Designing a minibinder against a DUF4352 domain-containing protein

The target is a DUF4352 domain-containing protein from Candidatus Dojkabacteria, possibly just one domain of it.

Target sequence: MLMTGCSFEKEIEMLTPEWIDSSGSEAEVRLQDLSALIKVNRYATAVDTDDDLQLVLFELEIVNLSNNYFPCSSSFFTIGIGESDFTQAEYLPNNLLIEDLPVKEIYINESCQGVIAFWLPIDSDTSDIALEFNGYYREATKYRIDFN

The binder is a 94-residue minibinder, starting from this sequence: GPVVTRLQLIQLLDRLQKRFARKIRRWRAAEAAGEASEDDAPSPEVRAIFDGVPVELPDGPLPDEARVESITVNGITAPPEVDPDALLARFPDL

In silico complex, binder last:
Amino acid sequence: MLMTGCSFEKEIEMLTPEWIDSSGSEAEVRLQDLSALIKVNRYATAVDTDDDLQLVLFELEIVNLSNNYFPCSSSFFTIGIGESDFTQAEYLPNNLLIEDLPVKEIYINESCQGVIAFWLPIDSDTSDIALEFNGYYREATKYRIDFN
Amino acid sequence: GPVVTRLQLIQLLDRLQKRFARKIRRWRAAEAAGEASEDDAPSPEVRAIFDGVPVELPDGPLPDEARVESITVNGITAPPEVDPDALLARFPDL
Repeated sequence: MLMTGCSFEKEIEMLTPEWIDSSGSEAEVRLQDLSALIKVNRYATAVDTDDDLQLVLFELEIVNLSNNYFPCSSSFFTIGIGESDFTQAEYLPNNLLIEDLPVKEIYINESCQGVIAFWLPIDSDTSDIALEFNGYYREATKYRIDFN
Repeated sequence: GPVVTRLQLIQLLDRLQKRFARKIRRWRAAEAAGEASEDDAPSPEVRAIFDGVPVELPDGPLPDEARVESITVNGITAPPEVDPDALLARFPDL
């Protein structure tokens, strides 16, 4: 009898975030002459991983308000924690069964929905975090997305 | 240079930003653990990318397709590639 199967169960443990329904308001954002409505439907903080990292997750809904497309990517979002810049969304972990925010053009009268993820050191204080939409160019206006 | 769609450009920007973010986060974690080498530290140009990818777009909506003559990421210019892995090979500090 080989012991080859025992180690896989420890490595496949799935993450189960404790989601909080958002009490924030919808935010209208602009990107040049394009616009969208952004809402956080729910979020989760302090999601421990097997590493020295934690996750902060946001489930977003993005509604195109333009008479044109609106670009959708998780890379257009950042978070801030106090004065520290843990700024970039990254890929969702492979042990979280949830739909990520797609990379697409949201066409007229369409919307998209999905989860974005931020990876932080395990000792980060996530009690006072700010979510922002920054768009895809350096001088884009930054928009605070209220989620609580 | 190649003709790319607006969606391909958005996809490229997404992959570049996530690759940069992962590299910086991993380097900072190694630094905090005392395992980082300064030879492995991201260049100042790569670190500045966390203010956003420096892409300048025209005012208003982009056309469905555009010809790309070059790609500049934080002051480093490379010939355009639609394959992000081939593009990233042109930035040896990543």

The target site includes a short helix (Ser74 to Phe76), strand residues such as Ser73, Glu105 and Tyr136, and a loop running from Asp85 to Tyr91. The binder meets it mainly through helix 1. All structures and outcomes here come from computation, and none from experiment. Each round applies edits to the running best and is compared with it.

Round 1. Can p.Asp14Ala/p.Pro58Phe be regarded as beneficial for engaging the target?

Prediction: No, it is highly detrimental. Binder Asp14, on helix 1, hydrogen-bonds to target Ser73 and rests against Val103, while loop residue Pro58 grazes target Gln32. The variant has no reliable placement. Alanine cannot make that hydrogen bond, a plausible cause, though the bulky phenylalanine may contribute.

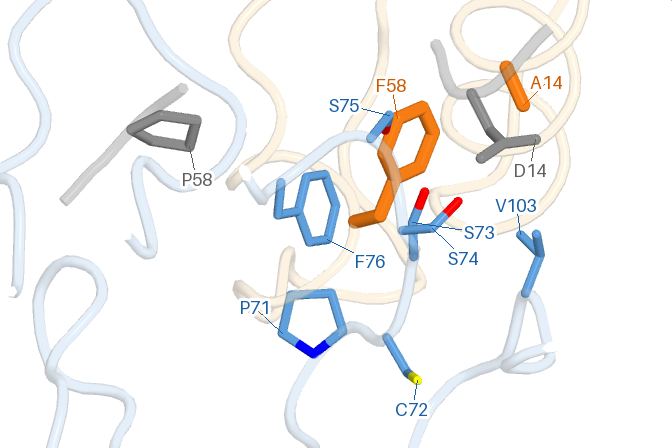
p.Asp14Ala/p.Pro58Phe overlaid on the earlier pose near target Ser73 and Val103, with old side chains gray, new ones orange and target residues blue. In every panel, a dashed line is a polar contact in that particular model; the text goes by what most predictions agree on, which may be fewer bonds.

Round 2. Should I worry about what p.Val53Asp/p.Leu57Ser does to binding?

Prediction: Yes, binding worsens. On binder strand 3, Leu57 lies against target Tyr136 and Val53 brushes Tyr136 to Arg138. Ser57 keeps only glancing contacts and Asp53 no lasting ones, suggesting that these polar groups replace useful hydrophobic cover.

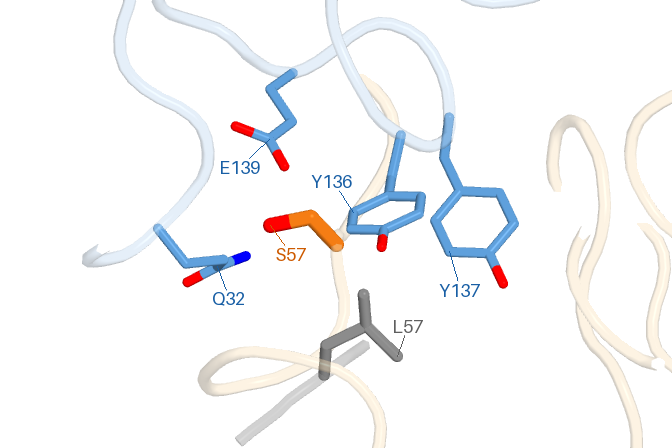
p.Leu57Ser near target Gln32, Tyr136 and Glu139, with the old binder overlaid on the new pose.

Round 3. Would you expect p.Ala21Arg/p.Arg22Lys/p.Arg28Leu/p.Leu62Pro to loosen the binder's hold?

Prediction: Yes, it loosens greatly. Binder Ala21, on helix 1, sits against target Gln88 and Glu90, while the other three residues touch the target only lightly. No convincing complex forms. Arginine may be too large for position 21, but four edits share the blame.

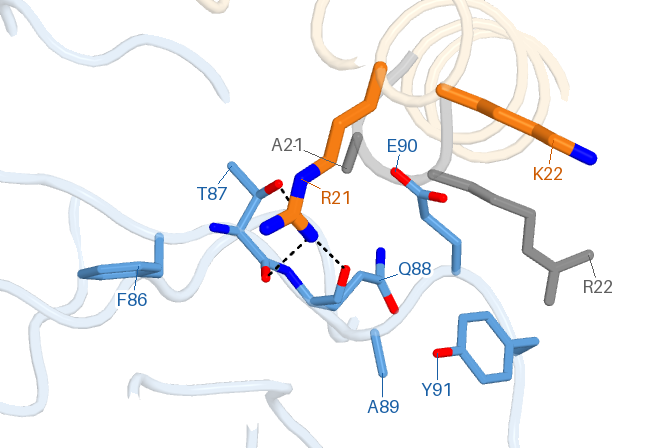
p.Ala21Arg/p.Arg22Lys beside target Phe86 to Tyr91.

Round 4. Does the p.Ala21His/p.Leu62Val variant gain or lose predicted affinity?

Prediction: It loses a great deal, and its placement becomes uncertain. Binder loop residue Leu62 only skims target Tyr69, so the likelier cause is a histidine ring crowding target Gln88 and Glu90.

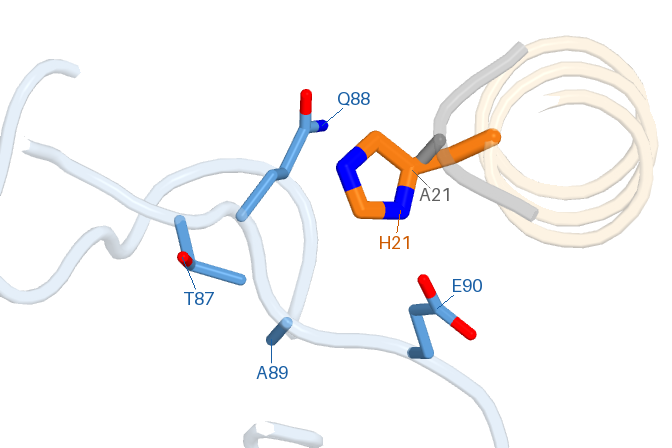
p.Ala21His beside target Thr87 to Glu90.

Round 5. Could you tell me whether p.Phe50Ala/p.Val53Asp improves predicted affinity?

Prediction: No, affinity drops. Phe50, on binder strand 2, leans on target Gln88, which alanine scarcely reaches. Asp53 merely brushes target Arg138, with no salt bridge. Lost nonpolar contact at either position could be responsible.

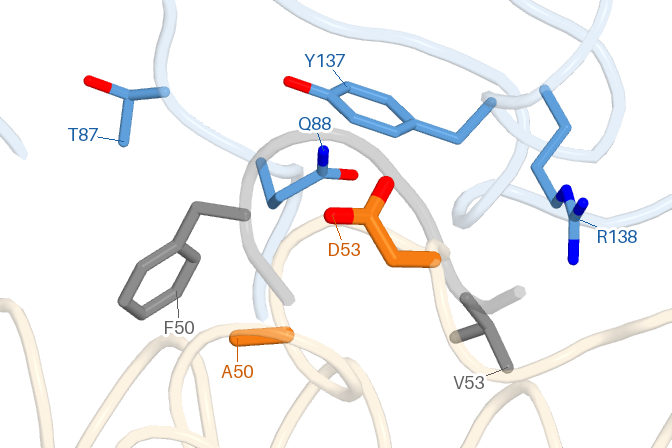
p.Phe50Ala/p.Val53Asp near target Gln88, Tyr137 and Arg138.

Round 6. Is p.Leu7Ile/p.Pro61Val expected to increase affinity?

Prediction: No, a decrease is expected. On binder helix 1, Leu7 contacts target Lys104, and isoleucine adds Val103 and Glu105. Loop position 61 trades light touches on target Asp33 and Tyr69 for one on Gln32. The binder shifts, gaining polar links to target Ser74 and Asp51, but its Arg6 no longer lies snugly against Tyr69 and Glu105. That loss may outweigh the gains.

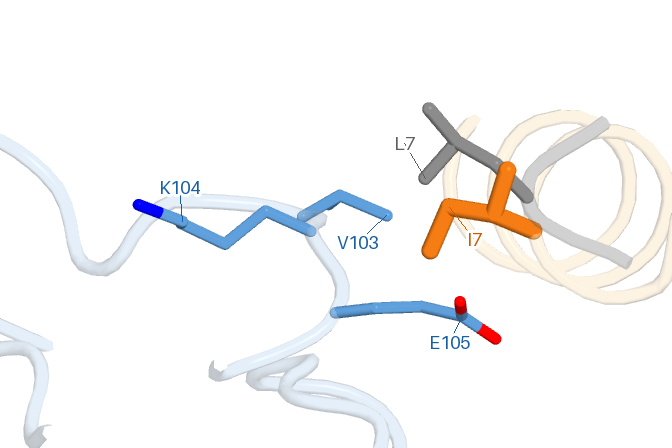
p.Leu7Ile beside target Val103, Lys104 and Glu105.

Round 7. Can p.Ala21Val/p.Gly60Val be considered helpful for engaging the target?

Prediction: No, it is very harmful, leaving no dependable pose. Even valine may be too wide where binder Ala21 meets target Gln88 and Glu90. Replacing Gly60, near target Gln32, could also strain the binder's loop.

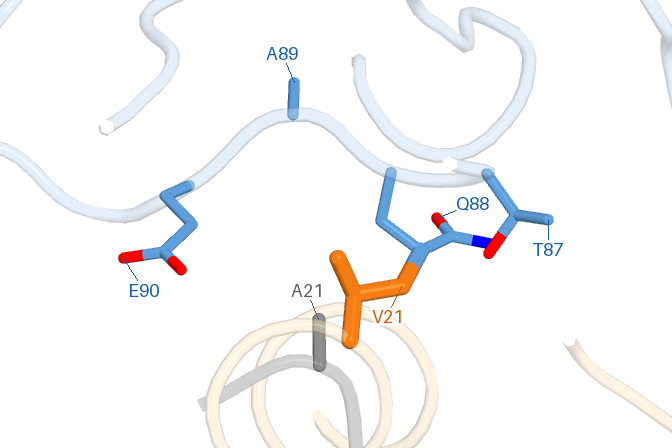
p.Ala21Val beside target Thr87 to Glu90.

Round 8. Should I worry about what p.Arg15Pro/p.Phe20Leu/p.Pro44Lys/p.Asp59Ser does to binding?

Prediction: No, binding improves, and all four edits are carried forward. None makes a firm contact. On binder helix 1, position 15 still grazes target Tyr91 and position 20 stays off the target. In the loops, Lys44 now brushes target Tyr137, and Ser59 adds Glu139 to its light touch on Gln32.

The benefit may come from a shifted pose. Binder Asp14 gains a hydrogen bond to target Ser75, Arg28 gains one to the target's Phe86 backbone, and Gln17 settles against target Tyr136, although binder Arg6 and Gln11 lose packing. No single edit can be credited.

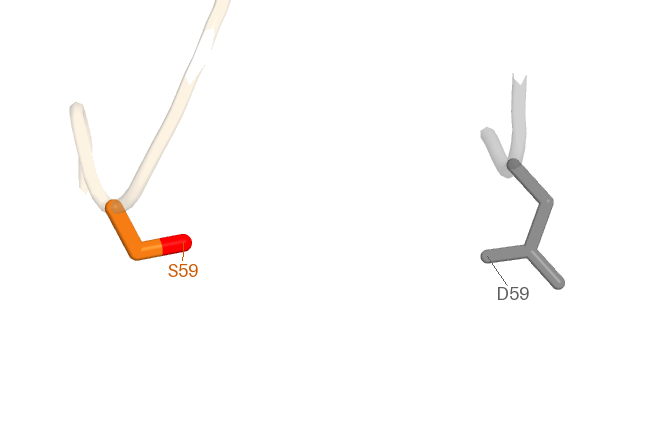
p.Asp59Ser, with the old binder overlaid on the new pose and no target residue close enough to draw.

Round 9. Would you expect p.Asp14Glu/p.Lys23Leu to loosen the binder's hold?

Prediction: Yes, it loosens. Binder Asp14 bonds to target Ser73 and Ser75, whereas the longer glutamate bonds to Ser73 and Ser74 and leaves Val103. Helix position 23 stays off the target. The binder moves and gains nonpolar contacts, but loses the Arg6 salt bridge to target Glu105 and the Arg28 bond to target Phe86, which may explain the decline.

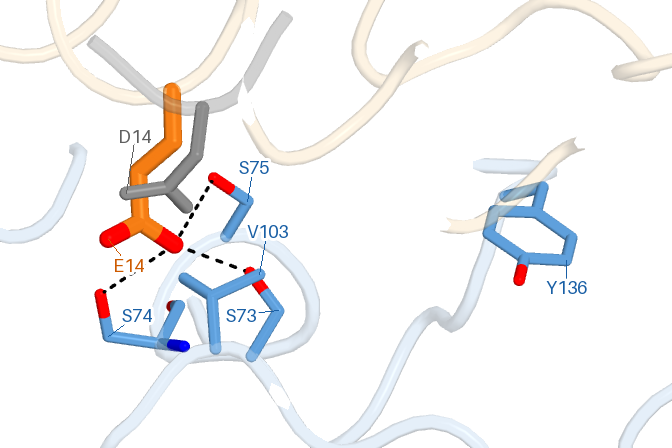
p.Asp14Glu near target Ser73 to Ser75, Val103 and Tyr136.

Round 10. Does the p.Val46Met/p.Gly60Ala variant gain or lose predicted affinity?

Prediction: It loses affinity. Position 46, on binder strand 2, has no lasting target contact either way, and Ala60 gives up glycine's faint touch on target Gln32. As the pose shifts, binder Pro58 leaves target Tyr136, while Phe50 and Leu62 gain contacts. These changes offer no clear explanation.

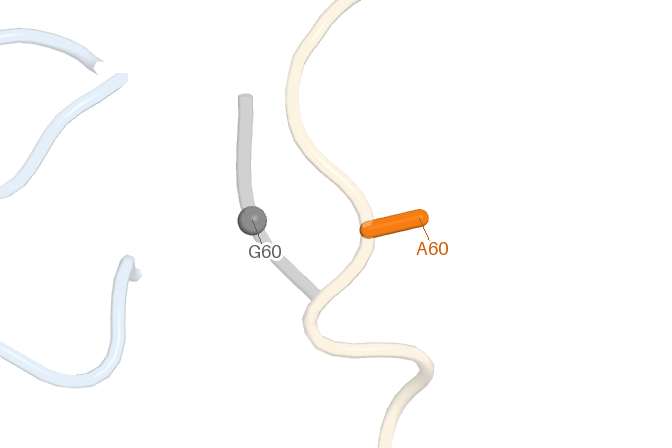
p.Gly60Ala, with the old binder overlaid on the new pose and no target residue close enough to draw.

Round 11. Could you tell me whether p.Asp14Leu/p.Lys18Glu improves predicted affinity?

Prediction: No, affinity drops sharply, and no credible pose remains. Binder Asp14 and Lys18, a helical turn apart, together hydrogen-bond to target Ser73, Ser74 and Ser75. Leucine's side chain cannot form such bonds, and Glu18 would put a negative charge beside target Glu90.

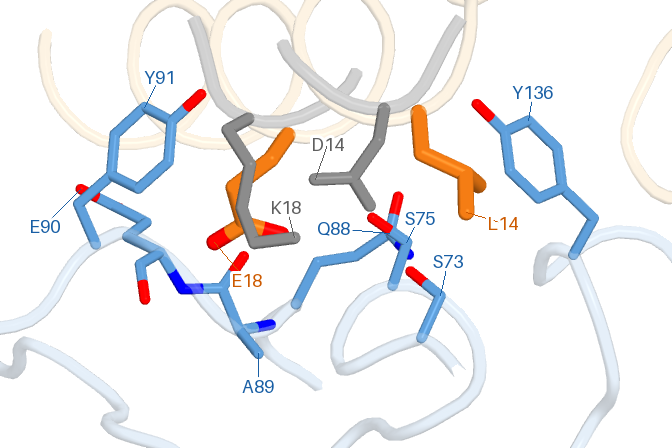
p.Asp14Leu/p.Lys18Glu overlaid on the earlier pose near target Ser73, Ser75 and Glu90.

Round 12. Is p.Ala21Phe/p.Pro58His expected to increase affinity?

Prediction: No, a large decrease is expected. Binder Ala21 now lightly touches target Gln88 to Glu90, and Pro58 rests on target Tyr136. The variant cannot be placed reliably, perhaps because phenylalanine does not fit or histidine disturbs the proline's contact.

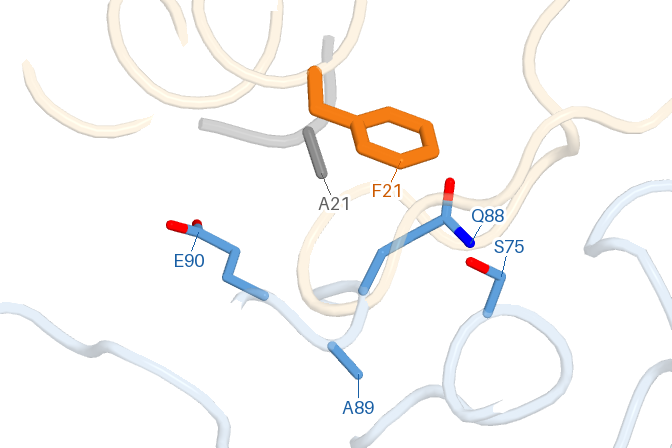
p.Ala21Phe overlaid on the earlier pose near target Ser75 and Gln88 to Glu90.

Round 13. Can p.Ala21Glu/p.Arg25Glu/p.Leu57Glu/p.Pro61Tyr be regarded as beneficial for engaging the target?

Prediction: No, it is highly detrimental, with no trustworthy pose. Binder Arg25, on helix 1, forms a salt bridge with target Glu90 and lies against Trp119. Glutamates at 21 and 25 would probably repel Glu90. The other edits put a charge near target Tyr136 and a large ring where binder Pro61 meets target Gln32.

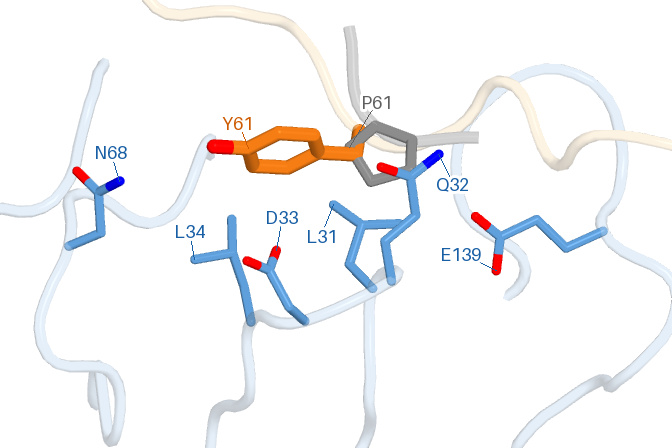
p.Pro61Tyr near target Leu31 to Leu34, Asn68 and Glu139.

Round 14. Should I worry about what p.Leu13Lys/p.Glu45Trp does to binding?

Prediction: Yes, binding worsens greatly, and the complex becomes uncertain. Binder Leu13, on helix 1, only grazes target Tyr136, and loop residue Glu45 makes no lasting contact. Such slim contacts explain little, though the binder's own fold might be disturbed.

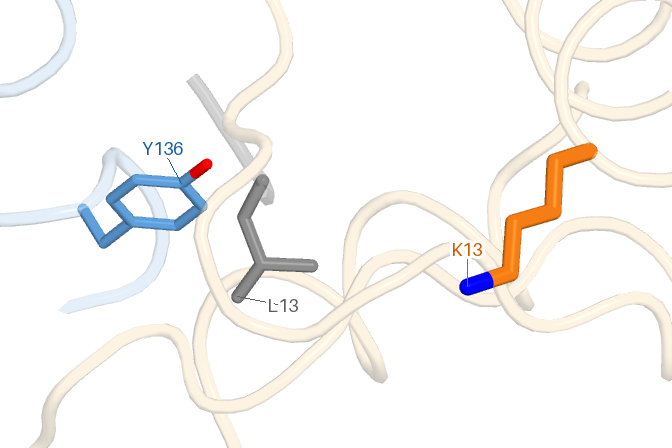
p.Leu13Lys overlaid on the earlier pose near target Tyr136.

Round 15. Would you expect p.Asp14Glu/p.Leu57Phe to loosen the binder's hold?

Prediction: No, it tightens greatly, and both edits are carried forward. Binder Glu14 keeps the contacts with target Ser73 and Val103 but drops the bond to Ser75. Where Leu57 skimmed target Tyr136, phenylalanine lies against Ser75. In the shifted pose, binder Gln17 hydrogen-bonds to target Ser75, Lys18 bonds to the target's Ala89 backbone, and Leu7 reaches target Val103. Some packing against target Pro71 and Tyr136 is lost.

Because p.Asp14Glu accompanies a loss in round 9, the aromatic ring is an appealing explanation, but neither edit is tested alone.

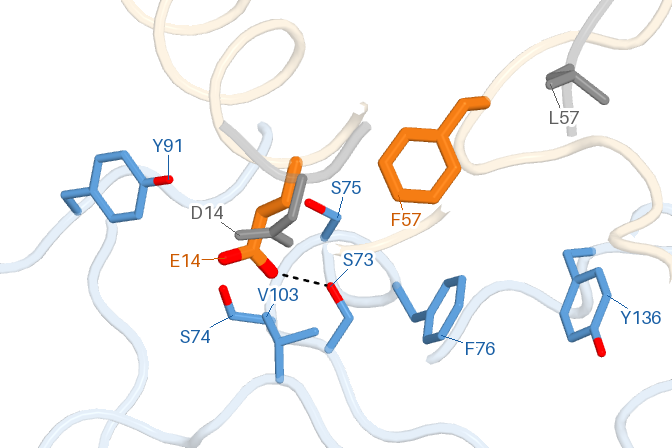
p.Asp14Glu/p.Leu57Phe near target Ser73 to Phe76, Val103 and Tyr136.

Round 16. Does the p.Arg6Met/p.Lys18Leu variant gain or lose predicted affinity?

Prediction: It loses a great deal. Binder Arg6 bonds to the target's Tyr69 backbone and pairs with Glu105. Binder Lys18 bonds to target Ser74 and the Ala89 backbone, alongside Glu90 and Tyr91. Nonpolar replacements can supply neither these bonds nor the positive charges, which probably explains why no settled pose emerges.

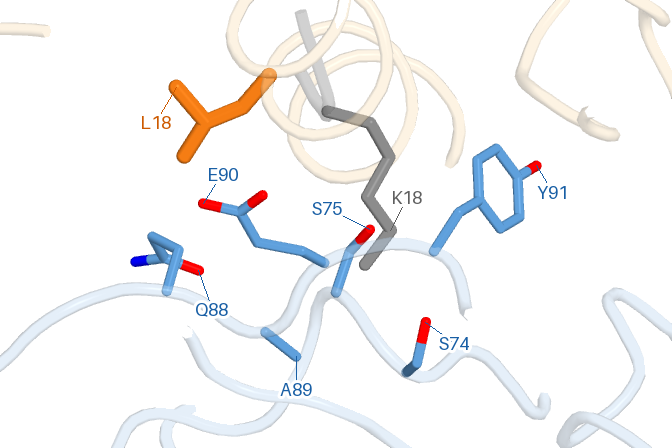
p.Lys18Leu near target Ser74, Ser75 and Gln88 to Tyr91.

Round 17. Could you tell me whether p.Glu31Ala/p.Phe50Val improves predicted affinity?

Prediction: Yes, affinity improves, and both edits are carried forward. Neither binder position, on helix 1 and strand 2, holds a target contact before or after, so the effect seems indirect. Binder Leu62 leaves target Tyr136 and gains a backbone hydrogen bond to Gln32. That bond also appears in the round 10 loss, so it is not a sufficient explanation.

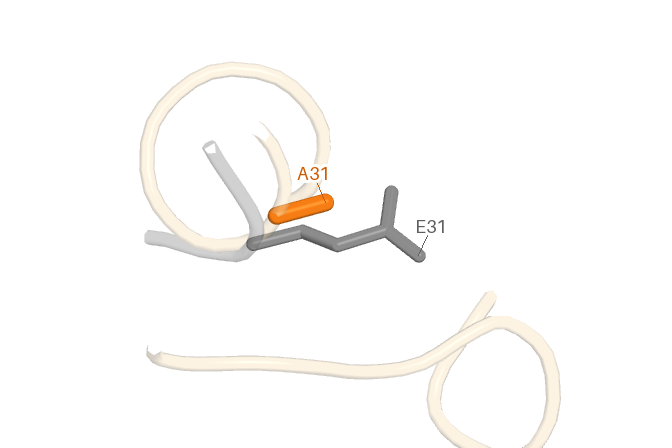
p.Glu31Ala, with no target residue close enough to draw.

Round 18. Is p.Pro15Val/p.Leu62Gln expected to increase affinity?

Prediction: No, a large decrease is expected. Binder position 15 grazes target Tyr91 either way. Binder Leu62, however, nestles against target Phe76 and bonds through its backbone to Gln32, and glutamine keeps neither contact. Binder Arg6 also loses its grip on target Tyr69 and Pro71. A polar side chain probably suits Phe76 poorly, though the helix edit may contribute.

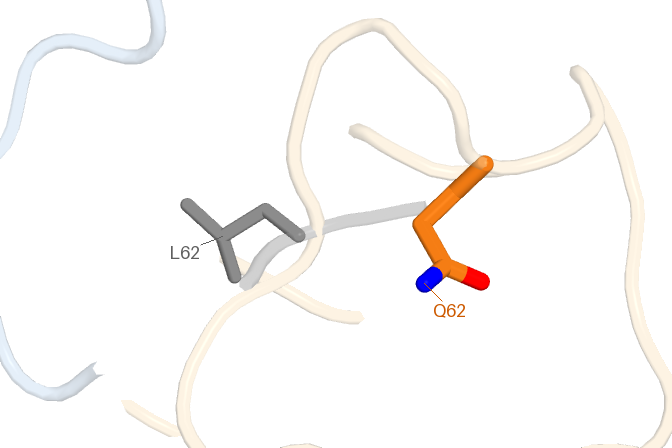
p.Leu62Gln, with the old binder overlaid on the new pose and no target residue close enough to draw.

The best design overall comes from round 17 and includes the edits of rounds 8 and 15. It is predicted to bind far better than the start, with a confidently modelled interface.

Final sequence: GPVVTRLQLIQLLEPLQKRLARKIRRWRAAAAAGEASEDDAPSKEVRAIVDGVPVEFPSGPLPDEARVESITVNGITAPPEVDPDALLARFPDL

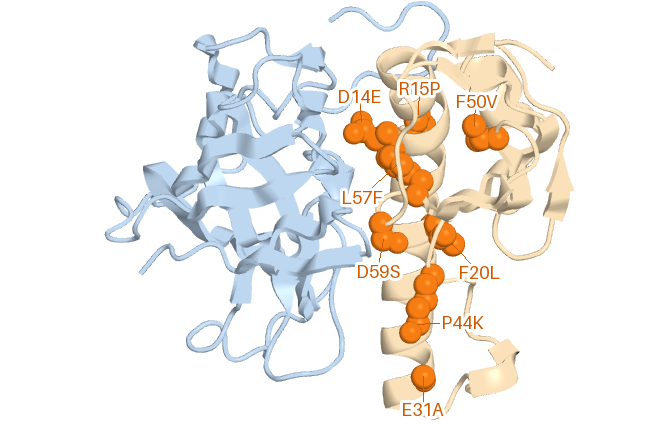
The final complex, with the target pale blue, the binder pale orange and side chains that differ from the start as orange spheres.

The predictions favor a binder helix with positive charges facing the target's acids: Arg6 at Glu105, and Lys18 and Arg25 at Glu90. Binder Glu14, Gln17 and Lys18 supply hydrogen bonds to target Ser73, Ser75 and Ser74 respectively, and Arg28 bonds to the target's Phe86 backbone. Nonpolar support comes from binder Leu7 and Ile10 at target Val103, Phe57 and Pro58 at target Ser75, Pro58 and Leu62 at target Phe76, and Pro61 at target Tyr136.

They also favor keeping binder position 21 small, since every larger residue tried there belongs to a variant with no reliable pose. They disfavor nonpolar residues at binder positions 6, 14 and 18, acids facing target Glu90, and polar replacements at binder positions 53, 57 and 62. Every round changes several residues, so these preferences remain inferences.